Designing a nanobody against a DUF7574 domain-containing protein

The surface this nanobody covers on its target, a DUF7574 domain-containing protein, is a patch of glycine-rich loop flanked by strands and helices and dotted with acidic side chains. All structures here are computed, and so is the direction of every change in binding; none has been checked by experiment.

Target sequence: MNELSELETYNWATNQRLRLPGTEDWIEVAKLGDQGGYEWTDFNAYYSPSARRYFWHGDGGCSCNSWSDGLGSADDLQNGGRADLLRAWEEFAKEHTYSIGVTGYLDGVSTIKKFKEPK

Starting nanobody: QVQLQESGGGLVQAGESLRLSCAASGGTDSLRLMGWFRQAPGKEREFVASINVRSGYAYAMDFVKGRFTISRDNSKNTLYLQMNSLKPEDTAVYYCAAAEIIRSIRRASRYDYWGQGTQVTVSS

This is the structural model for those sequences.
């Protein structure tokens, strides 16, 4: 069972970690990049059956920060169709060539293309 | 066309408070993130805190946690930094910054718009 714990963010006003609003029906499409360690480069993509749209966010950092820093709701992630997601992945991979090589890029393309949208 | 104008800096004694303001004007509808950076003499510009423009969620560095509070008045497009219990090491030029995309919120290079800066000097 996959939990999307990366979609939790810290709400300073309440001192609580809360699931990003609007992500309740999201299904994981891809978790790409090196995903962890002291230095990380993460590109995560999701599909919302109710919106019939893909959502994604790519970022990089170290153990001192997290992928979801700054996000407050689903609307803060980039979104669109599968073609838009593929273009975004390409741009992210180009920006992070030392972390994501040609093999990593192609693996990500395959993962996104293989995703089957629920009916 | 987004313009940012800081105010509220000055000279204070250690332990005192200051409130910085940043008025945003121009095409501000596209902004998603606003924040504060600071630069002490001889140092690189350093992230202090930021706030998600739409949600109001705030993020701050540990070295100012509990002392500084970031907030925003949506009706006036004005960002604030309340600085309490000021220390000499808080002496710096404080800059307001804004971005249209939320990404790498602690990196200055990801912010599209910058103010001119306001000097904060904390004497011991």
């Amino acid at each position: 069972m996959n939990e999307l714990s990366e979609l939790e963010t810290y709400n300073w006003a309440t001192n609580q970690r809360l699931r990003l609003p609007g992500t309740e029906d999201w299904i994981e499409v891809a978790k790409l990049g090196d995903q962890g360690g002291y230095e990380w480069t993460d590109f995560n993509a999701y599909y919302s059956p109710s919106a019939r749209r893909y959502f994604w966010h790519g970022d990089g950092g170290c153990s001192c920060n997290s992928w979801s820093d700054g996000l407050g709701s689903a609307d803060d992630l980039q979104n669109g169709g599968r073609a838009d997601l593929l273009r975004a992945w390409e741009e992210f991979a180009k920006e992070h060539t030392y972390s994501i090589g040609v093999t990593g890029y192609l693996d990500g393309v395959s993962t996104i293309k293989k995703f089957k949208e629920p009916k | 066309q987004v313009q940012l104008q800081e105010s509220g800096g000055g000279l204070v004694q250690a332990g005192e408070s200051l409130r910085l303001s940043c008025a945003a004007s121009g095409g501000t509808d596209s902004l998603r993130l606003m924040g504060w950076f600071r630069q002490a003499p001889g140092k690189e510009r350093e992230f202090v805190a930021s706030i998600n423009v739409r949600s109001g969620y705030a993020y701050a560095m540990d070295f100012v946690k509990g002392r500084f509070t970031i907030s925003r008045d949506n009706s006036k497009n004005t960002l604030y930094l309340q600085m309490n219990s000021l220390k000499p090491e808080d002496t710096a030029v404080y800059y307001c910054a804004a971005a249209e995309i939320i990404r790498s919120i602690r990196r200055a290079s990801r912010y599209d718009y910058w103010g001119q800066g306001t000097q904060v000097t904390v004497s011991s």

Numbering runs sequentially along each chain, without an antibody scheme. Initially, the binder's Arg32 in CDR1 and Asn52 in CDR2 engage target Asp76, while Tyr57 and Tyr59 in CDR2 rest on target Thr9/Asn11 and Asp69/Gly70, respectively. CDR3 reaches target Asp59, Asn65, Glu95 and the Asp69–Leu71 loop. Each step makes replacements in the binder and is compared with the incumbent, the best design so far.

Step 1 makes Tyr57Leu and Arg106Tyr, and the modelled interface improves. Leu57 keeps target Asn11 but lets go of Thr9. In CDR3, Arg106 only lay against target Asn65, whereas tyrosine also packs against and hydrogen-bonds to Asp69. Binder Arg54 gains a salt bridge to target Asp75 too. A ring bearing a polar tip plausibly suits this loop, though the credit cannot be divided. This design becomes the incumbent.

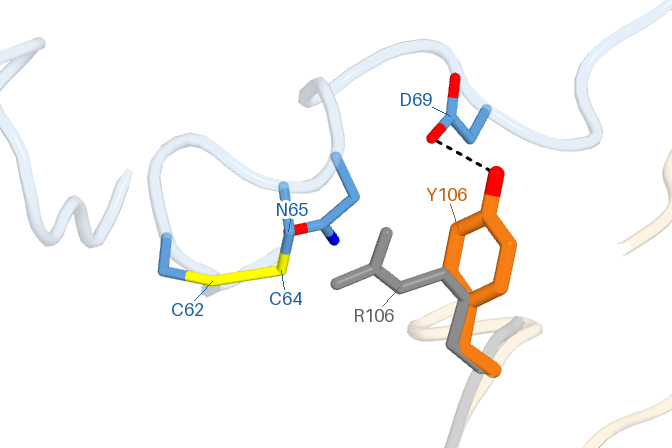
Arg106Tyr near target Asn65 and Asp69, with the old side chain gray, the new one orange and target residues blue. Throughout, dashed lines are the polar contacts of just the one model drawn; the description keeps to bonds found in a majority of the models.

Step 2 tries Arg54Pro and Arg103Leu, leaving predicted binding essentially unchanged. The CDR2 proline gives up the salt bridge to target Asp75, against which binder Arg32 now packs. The CDR3 leucine loses the bridge to target Glu95 and only grazes His57 and its neighbours. Neither bridge appears essential, and the incumbent stays.

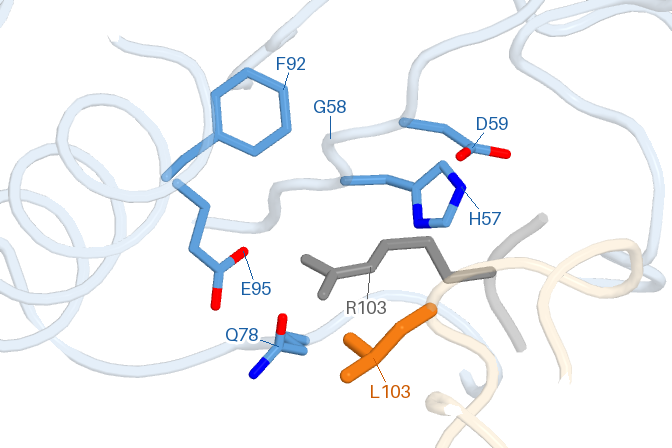
Arg103Leu near target His57, Gly58, Asp59 and Glu95.

Step 3, Ile102His with Ser104Lys, is predicted to impair binding severely. In the incumbent's CDR3, Ile102 sits on target Gly70, Leu71 and Asp76, and Ser104 hydrogen-bonds to target Asp59 through both backbone and side chain. The variant cannot be placed reliably, so its contacts are unknown. A polar ring may suit the isoleucine's seat poorly, or lysine may be too long.

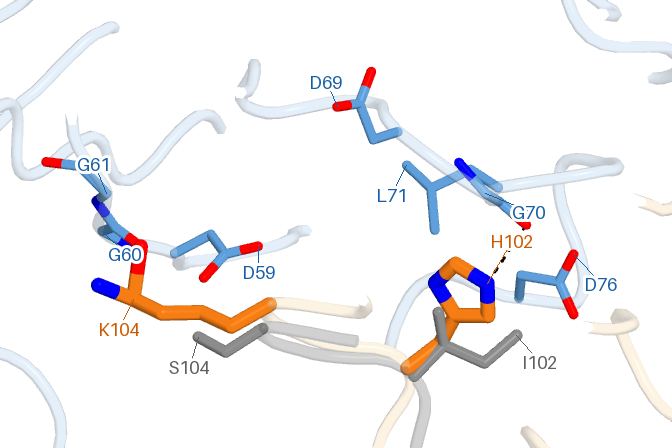
Ile102His and Ser104Lys near target Asp59, Gly70, Leu71 and Asp76.

With Ile102Gly and Ser104Ala in step 4, the modelled interface deteriorates sharply. Again there is no trustworthy pose. Glycine removes the side chain that covered target Gly70 and Leu71, and alanine lacks the hydroxyl for Asp59, so shrinking this pair serves no better than enlarging it.

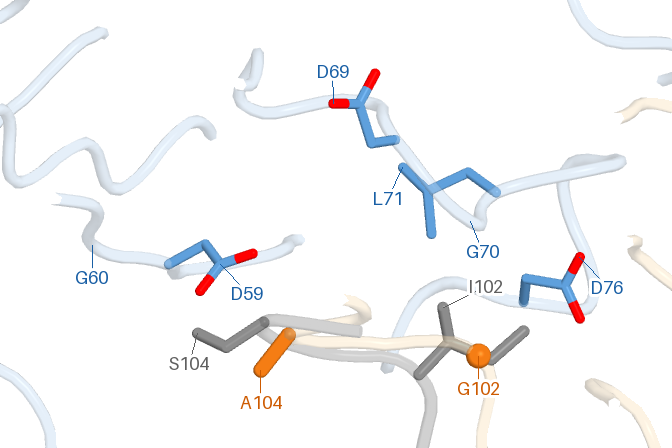
Ile102Gly and Ser104Ala near target Asp59, Gly70 and Leu71.

Step 5 introduces Arg32Leu and Arg110Met, and predicted binding holds about level. Leu32 packs on target Asp76, replacing a salt bridge there and a hydrogen bond to the Asp75 backbone. Binder Arg54 shifts to take over both roles, which may compensate. In CDR3, Met110 merely brushes target Glu95, where arginine formed a bridge. Neither replacement is kept.

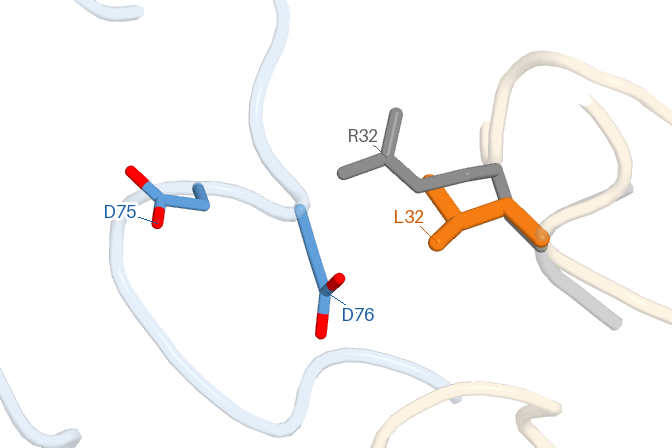
Arg32Leu beside target Asp75 and Asp76.

For Arg32Asn and Arg103Asn, in step 6, predicted binding is reduced. Asn32 has no stable contact, and Asn103 loses target Glu95 and hardly meets the His57–Asp59 strand. Binder Arg54 moves its bridge from target Asp75 to Asp76. Since leucine was tolerated at each position in separate steps, lost charge alone is an unlikely explanation; asparagine may offer too little packing, or the losses may add up.

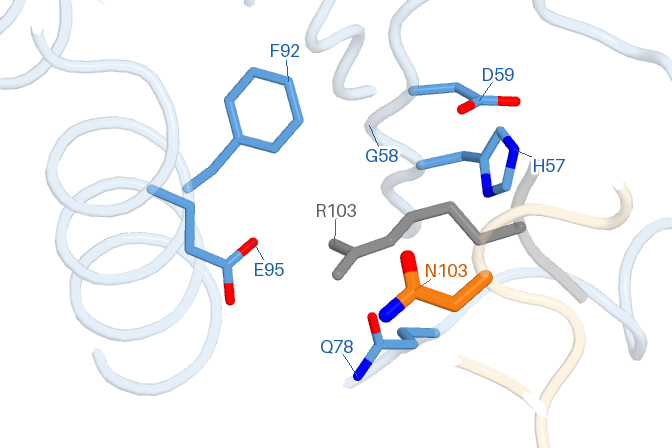
Arg103Asn near target His57, Asp59 and Glu95.

Step 7 pairs Arg54Asn with Ser55Ile in CDR2, and the modelled interface deteriorates. Asn54 drops the bridge to target Asp75 and only skims Asp76, while Ile55 packs on target Gly72, which serine scarcely reached. That bridge was expendable in step 2, so the contacts do not fully explain the decline.

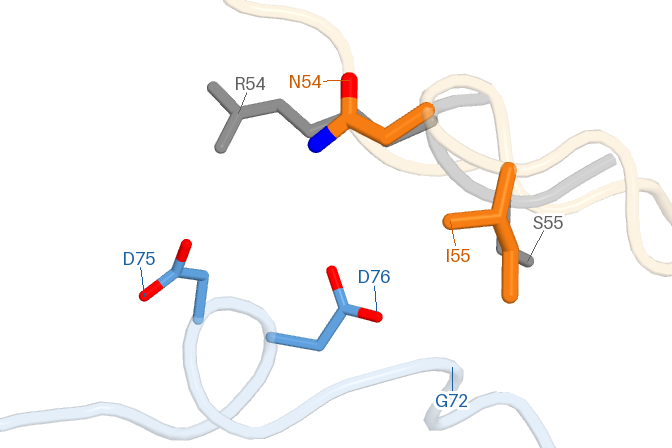
Arg54Asn and Ser55Ile near target Gly72, Asp75 and Asp76.

Step 8 combines Arg103Leu with Ser104Pro, and predicted binding is greatly reduced. No dependable pose emerges. Leu103 was tolerated earlier, so suspicion falls on proline, which has neither a hydroxyl nor a backbone NH to offer target Asp59 and also constrains the loop.

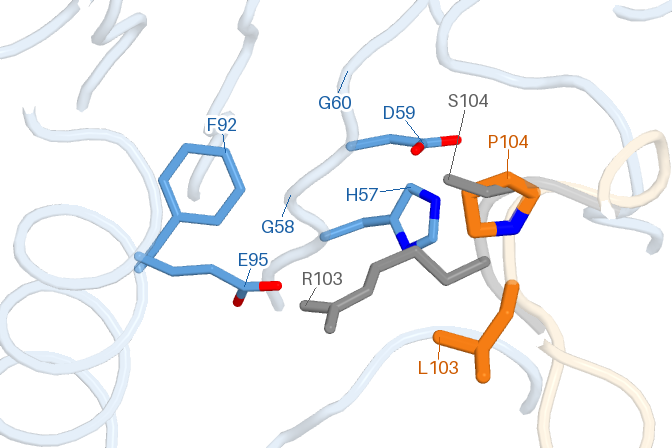
Arg103Leu and Ser104Pro near target His57, Asp59 and Glu95.

Ser104Gly and Arg110Lys, in step 9, make little difference to predicted binding. Lysine preserves the bridge to target Glu95. Glycine loses the hydrogen bonds to target Asp59, and binder Leu57 slips off target Asn11. The serine's bonds thus seem dispensable, which points toward position 102 as the larger problem in steps 3 and 4. The incumbent remains.

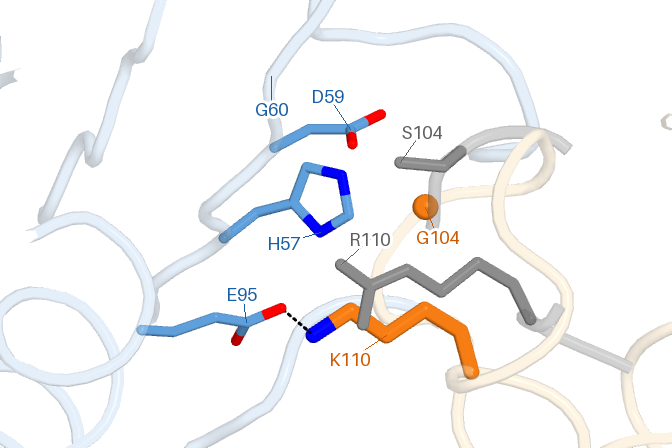
Ser104Gly and Arg110Lys near target Asp59 and Glu95.

Step 10 tests Leu57Tyr and Glu100Leu, with predicted binding about the same. Tyr57 leans on target Thr9 instead of Asn11, CDR3 position 100 makes no lasting contact either way, and binder Arg54 loses its bridge. Nothing is carried forward, but the tolerance of Tyr57 hints that Tyr106 drove the gain in step 1.

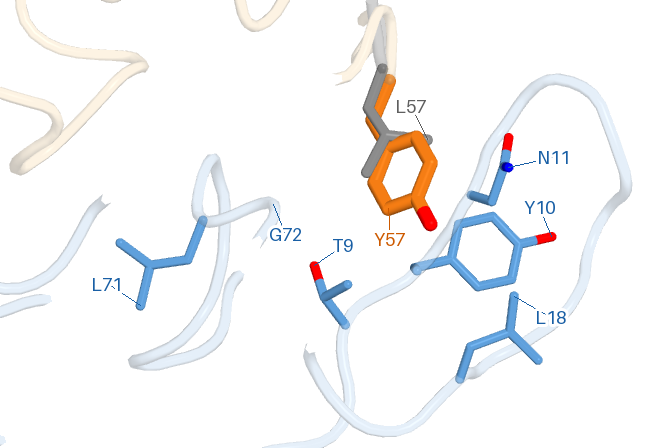
Leu57Tyr near target Thr9 and Asn11.

Step 11 brings Asp29Ser and Tyr59Trp, which are predicted to improve binding. Position 29 in CDR1 stays clear of the target. Tyr59 packed on target Gly70 and hydrogen-bonded to its backbone; tryptophan forgoes that bond but covers both Asp69 and Gly70. A broad ring can lie close against glycine, which has no side chain in the way, although removing a negative charge from a binder facing an acidic surface could also help. This is the new incumbent.

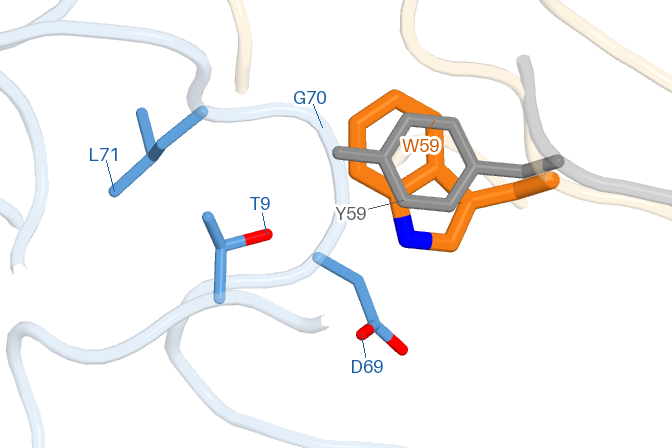
Tyr59Trp against target Asp69 and Gly70.

In step 12, Leu57Trp and Tyr106Thr cause a large drop in predicted binding. Trp57 packs on target Asn11, where leucine had only glancing contacts nearby. Thr106 loses the packing and hydrogen bond at target Asp69 and barely reaches Asn65. The missing tyrosine is the likelier cause, though tryptophan's bulk cannot be excluded.

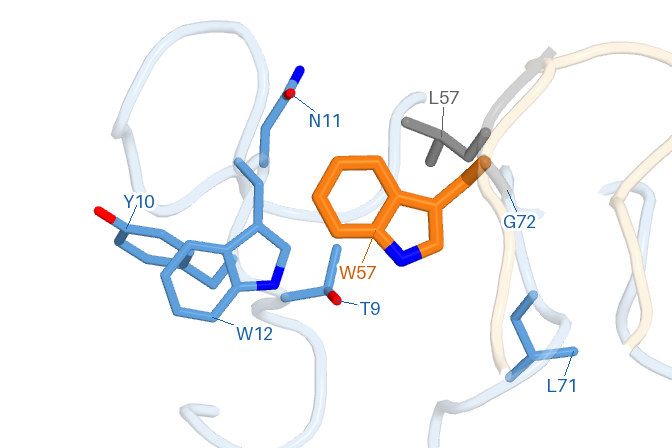
Leu57Trp near target Thr9, Asn11 and Trp12.

Asn52Arg and Ile102Lys follow in step 13, and the modelled interface deteriorates badly. Asn52 had hydrogen-bonded to target Asp76 and the Gly70 backbone, alongside the patch under Ile102. The variant's placement is too uncertain to read contacts from. Long cationic side chains probably fit poorly here despite the nearby acid.

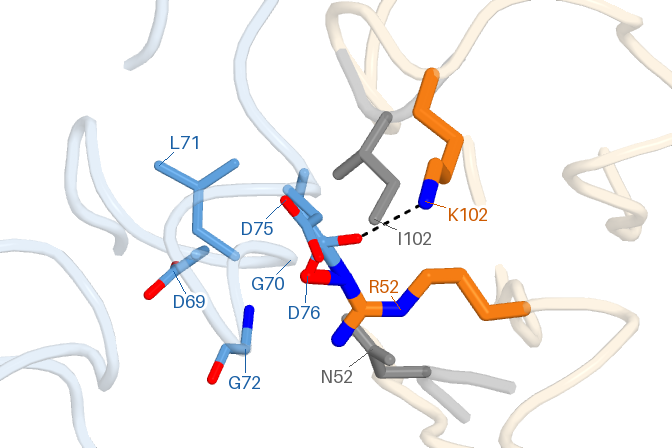
Asn52Arg and Ile102Lys near target Gly70, Leu71 and Asp76.

Step 14, Ala58Leu with Trp59Tyr, is predicted to impair binding. Leu58 in CDR2 just brushes target Trp12, where alanine had no steady contact. Tyr59 covers target Asp69 and Gly70 and regains its backbone hydrogen bond, so the contacts show no obvious loss; the smaller ring may be responsible.

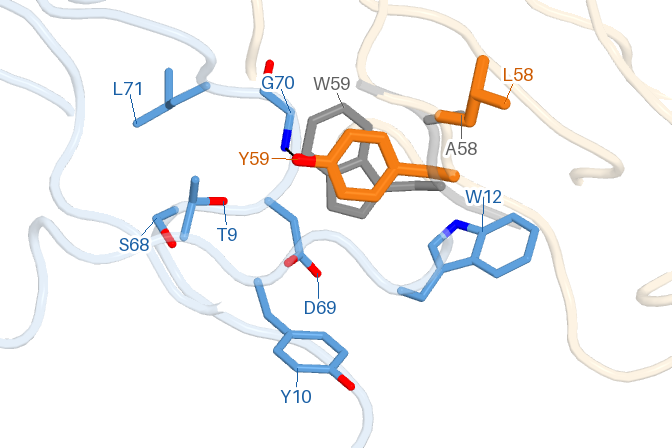
Ala58Leu and Trp59Tyr near target Trp12, Asp69 and Gly70.

Step 15 applies Leu57Tyr and Trp59Tyr, and predicted binding falls. Tyr57 packs on target Thr9, while Tyr59 hydrogen-bonds to Thr9 and still lies on Asp69 and Gly70. Tyr57 was tolerated in step 10, and this step shares the loss of Trp59 with step 14, suggesting that ring area there outweighs a hydrogen bond.

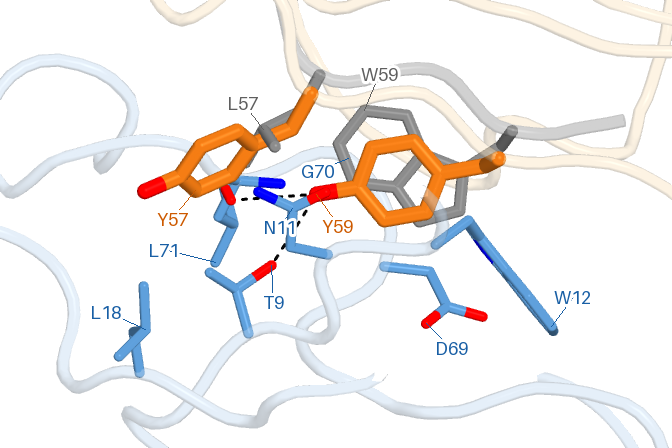
Leu57Tyr and Trp59Tyr near target Thr9, Asp69 and Gly70.

With Arg32Lys and Ala58Ile in step 16, predicted binding is improved. Lysine keeps the hydrogen bond to the target's Asp75 backbone but not the bridge to Asp76. Ile58 lightly touches target Trp12, and binder Ser55 now packs on target Gly72. A subtle resettling of CDR2 is possible, but the contacts give no clear explanation. Both replacements enter the incumbent.

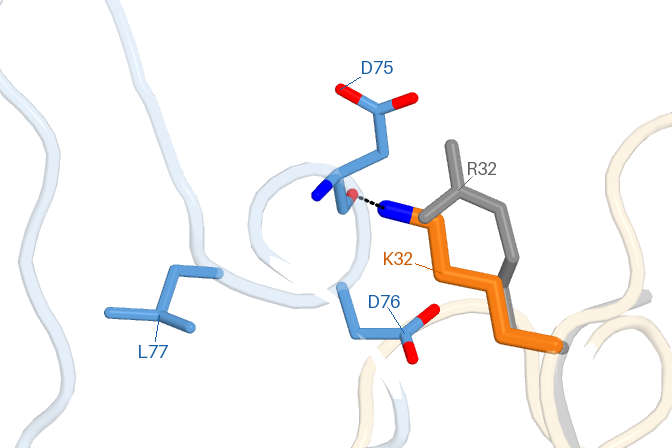
Arg32Lys beside target Asp75 and Asp76.

Step 17 makes Arg103Tyr and Ser104Thr, and the modelled interface deteriorates. In this incumbent, Arg103 hydrogen-bonds to the target's Gly58 backbone, packs on Phe92 and bridges to Glu95. Tyrosine packs on Gly58, Asp59 and Phe92 and hydrogen-bonds to His96, but loses Glu95. Thr104 retains the serine's bonds to target Asp59. Since Leu103 once shed the bridge without penalty, the cost may lie in the ring's fit or threonine's extra methyl.

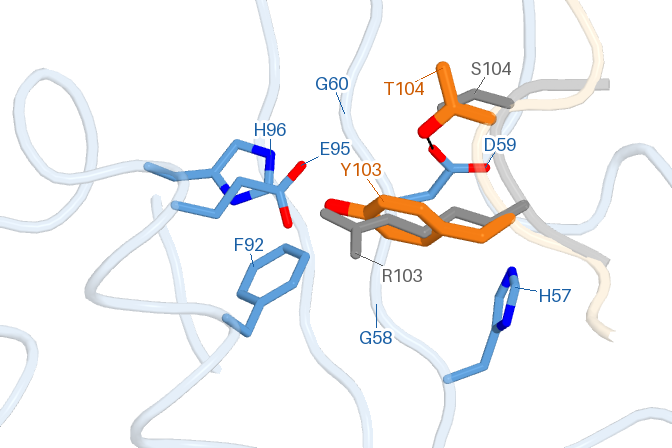
Arg103Tyr and Ser104Thr near target Gly58, Asp59, Phe92, Glu95 and His96.

The best design overall comes from step 16 and carries Asp29Ser, Arg32Lys, Tyr57Leu, Ala58Ile, Tyr59Trp and Arg106Tyr. Its predicted binding is far better than the starting nanobody's, with moderate confidence in the modelled interface.

Final nanobody: QVQLQESGGGLVQAGESLRLSCAASGGTSSLKLMGWFRQAPGKEREFVASINVRSGLIWAMDFVKGRFTISRDNSKNTLYLQMNSLKPEDTAVYYCAAAEIIRSIYRASRYDYWGQGTQVTVSS

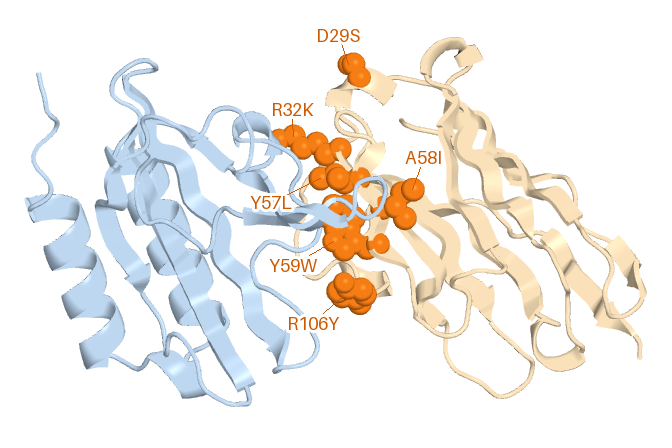
The whole final complex, with the target pale blue, the binder pale orange and side chains that differ from the start as orange spheres.

For this target, the predictions favor close coverage of the Asp69–Leu71 loop. On the binder, that means a broad tryptophan ring at 59, a tyrosine at 106 that both packs and hydrogen-bonds, and branched hydrophobic Ile102, supported by the compact polar Asn52 and by Ile105, which was never varied. They also favor a small residue at 104, serine or possibly glycine, facing target Asp59. Lys32, Arg54 and Arg103 suit the acidic helical edges, although individual salt bridges often seem expendable, and positions 57 and 110 allow some latitude. The changes to avoid are histidine, glycine or lysine at 102, arginine at 52, proline or lysine at 104, and smaller side chains at 59 or 106, bearing in mind that each was assessed only alongside another replacement.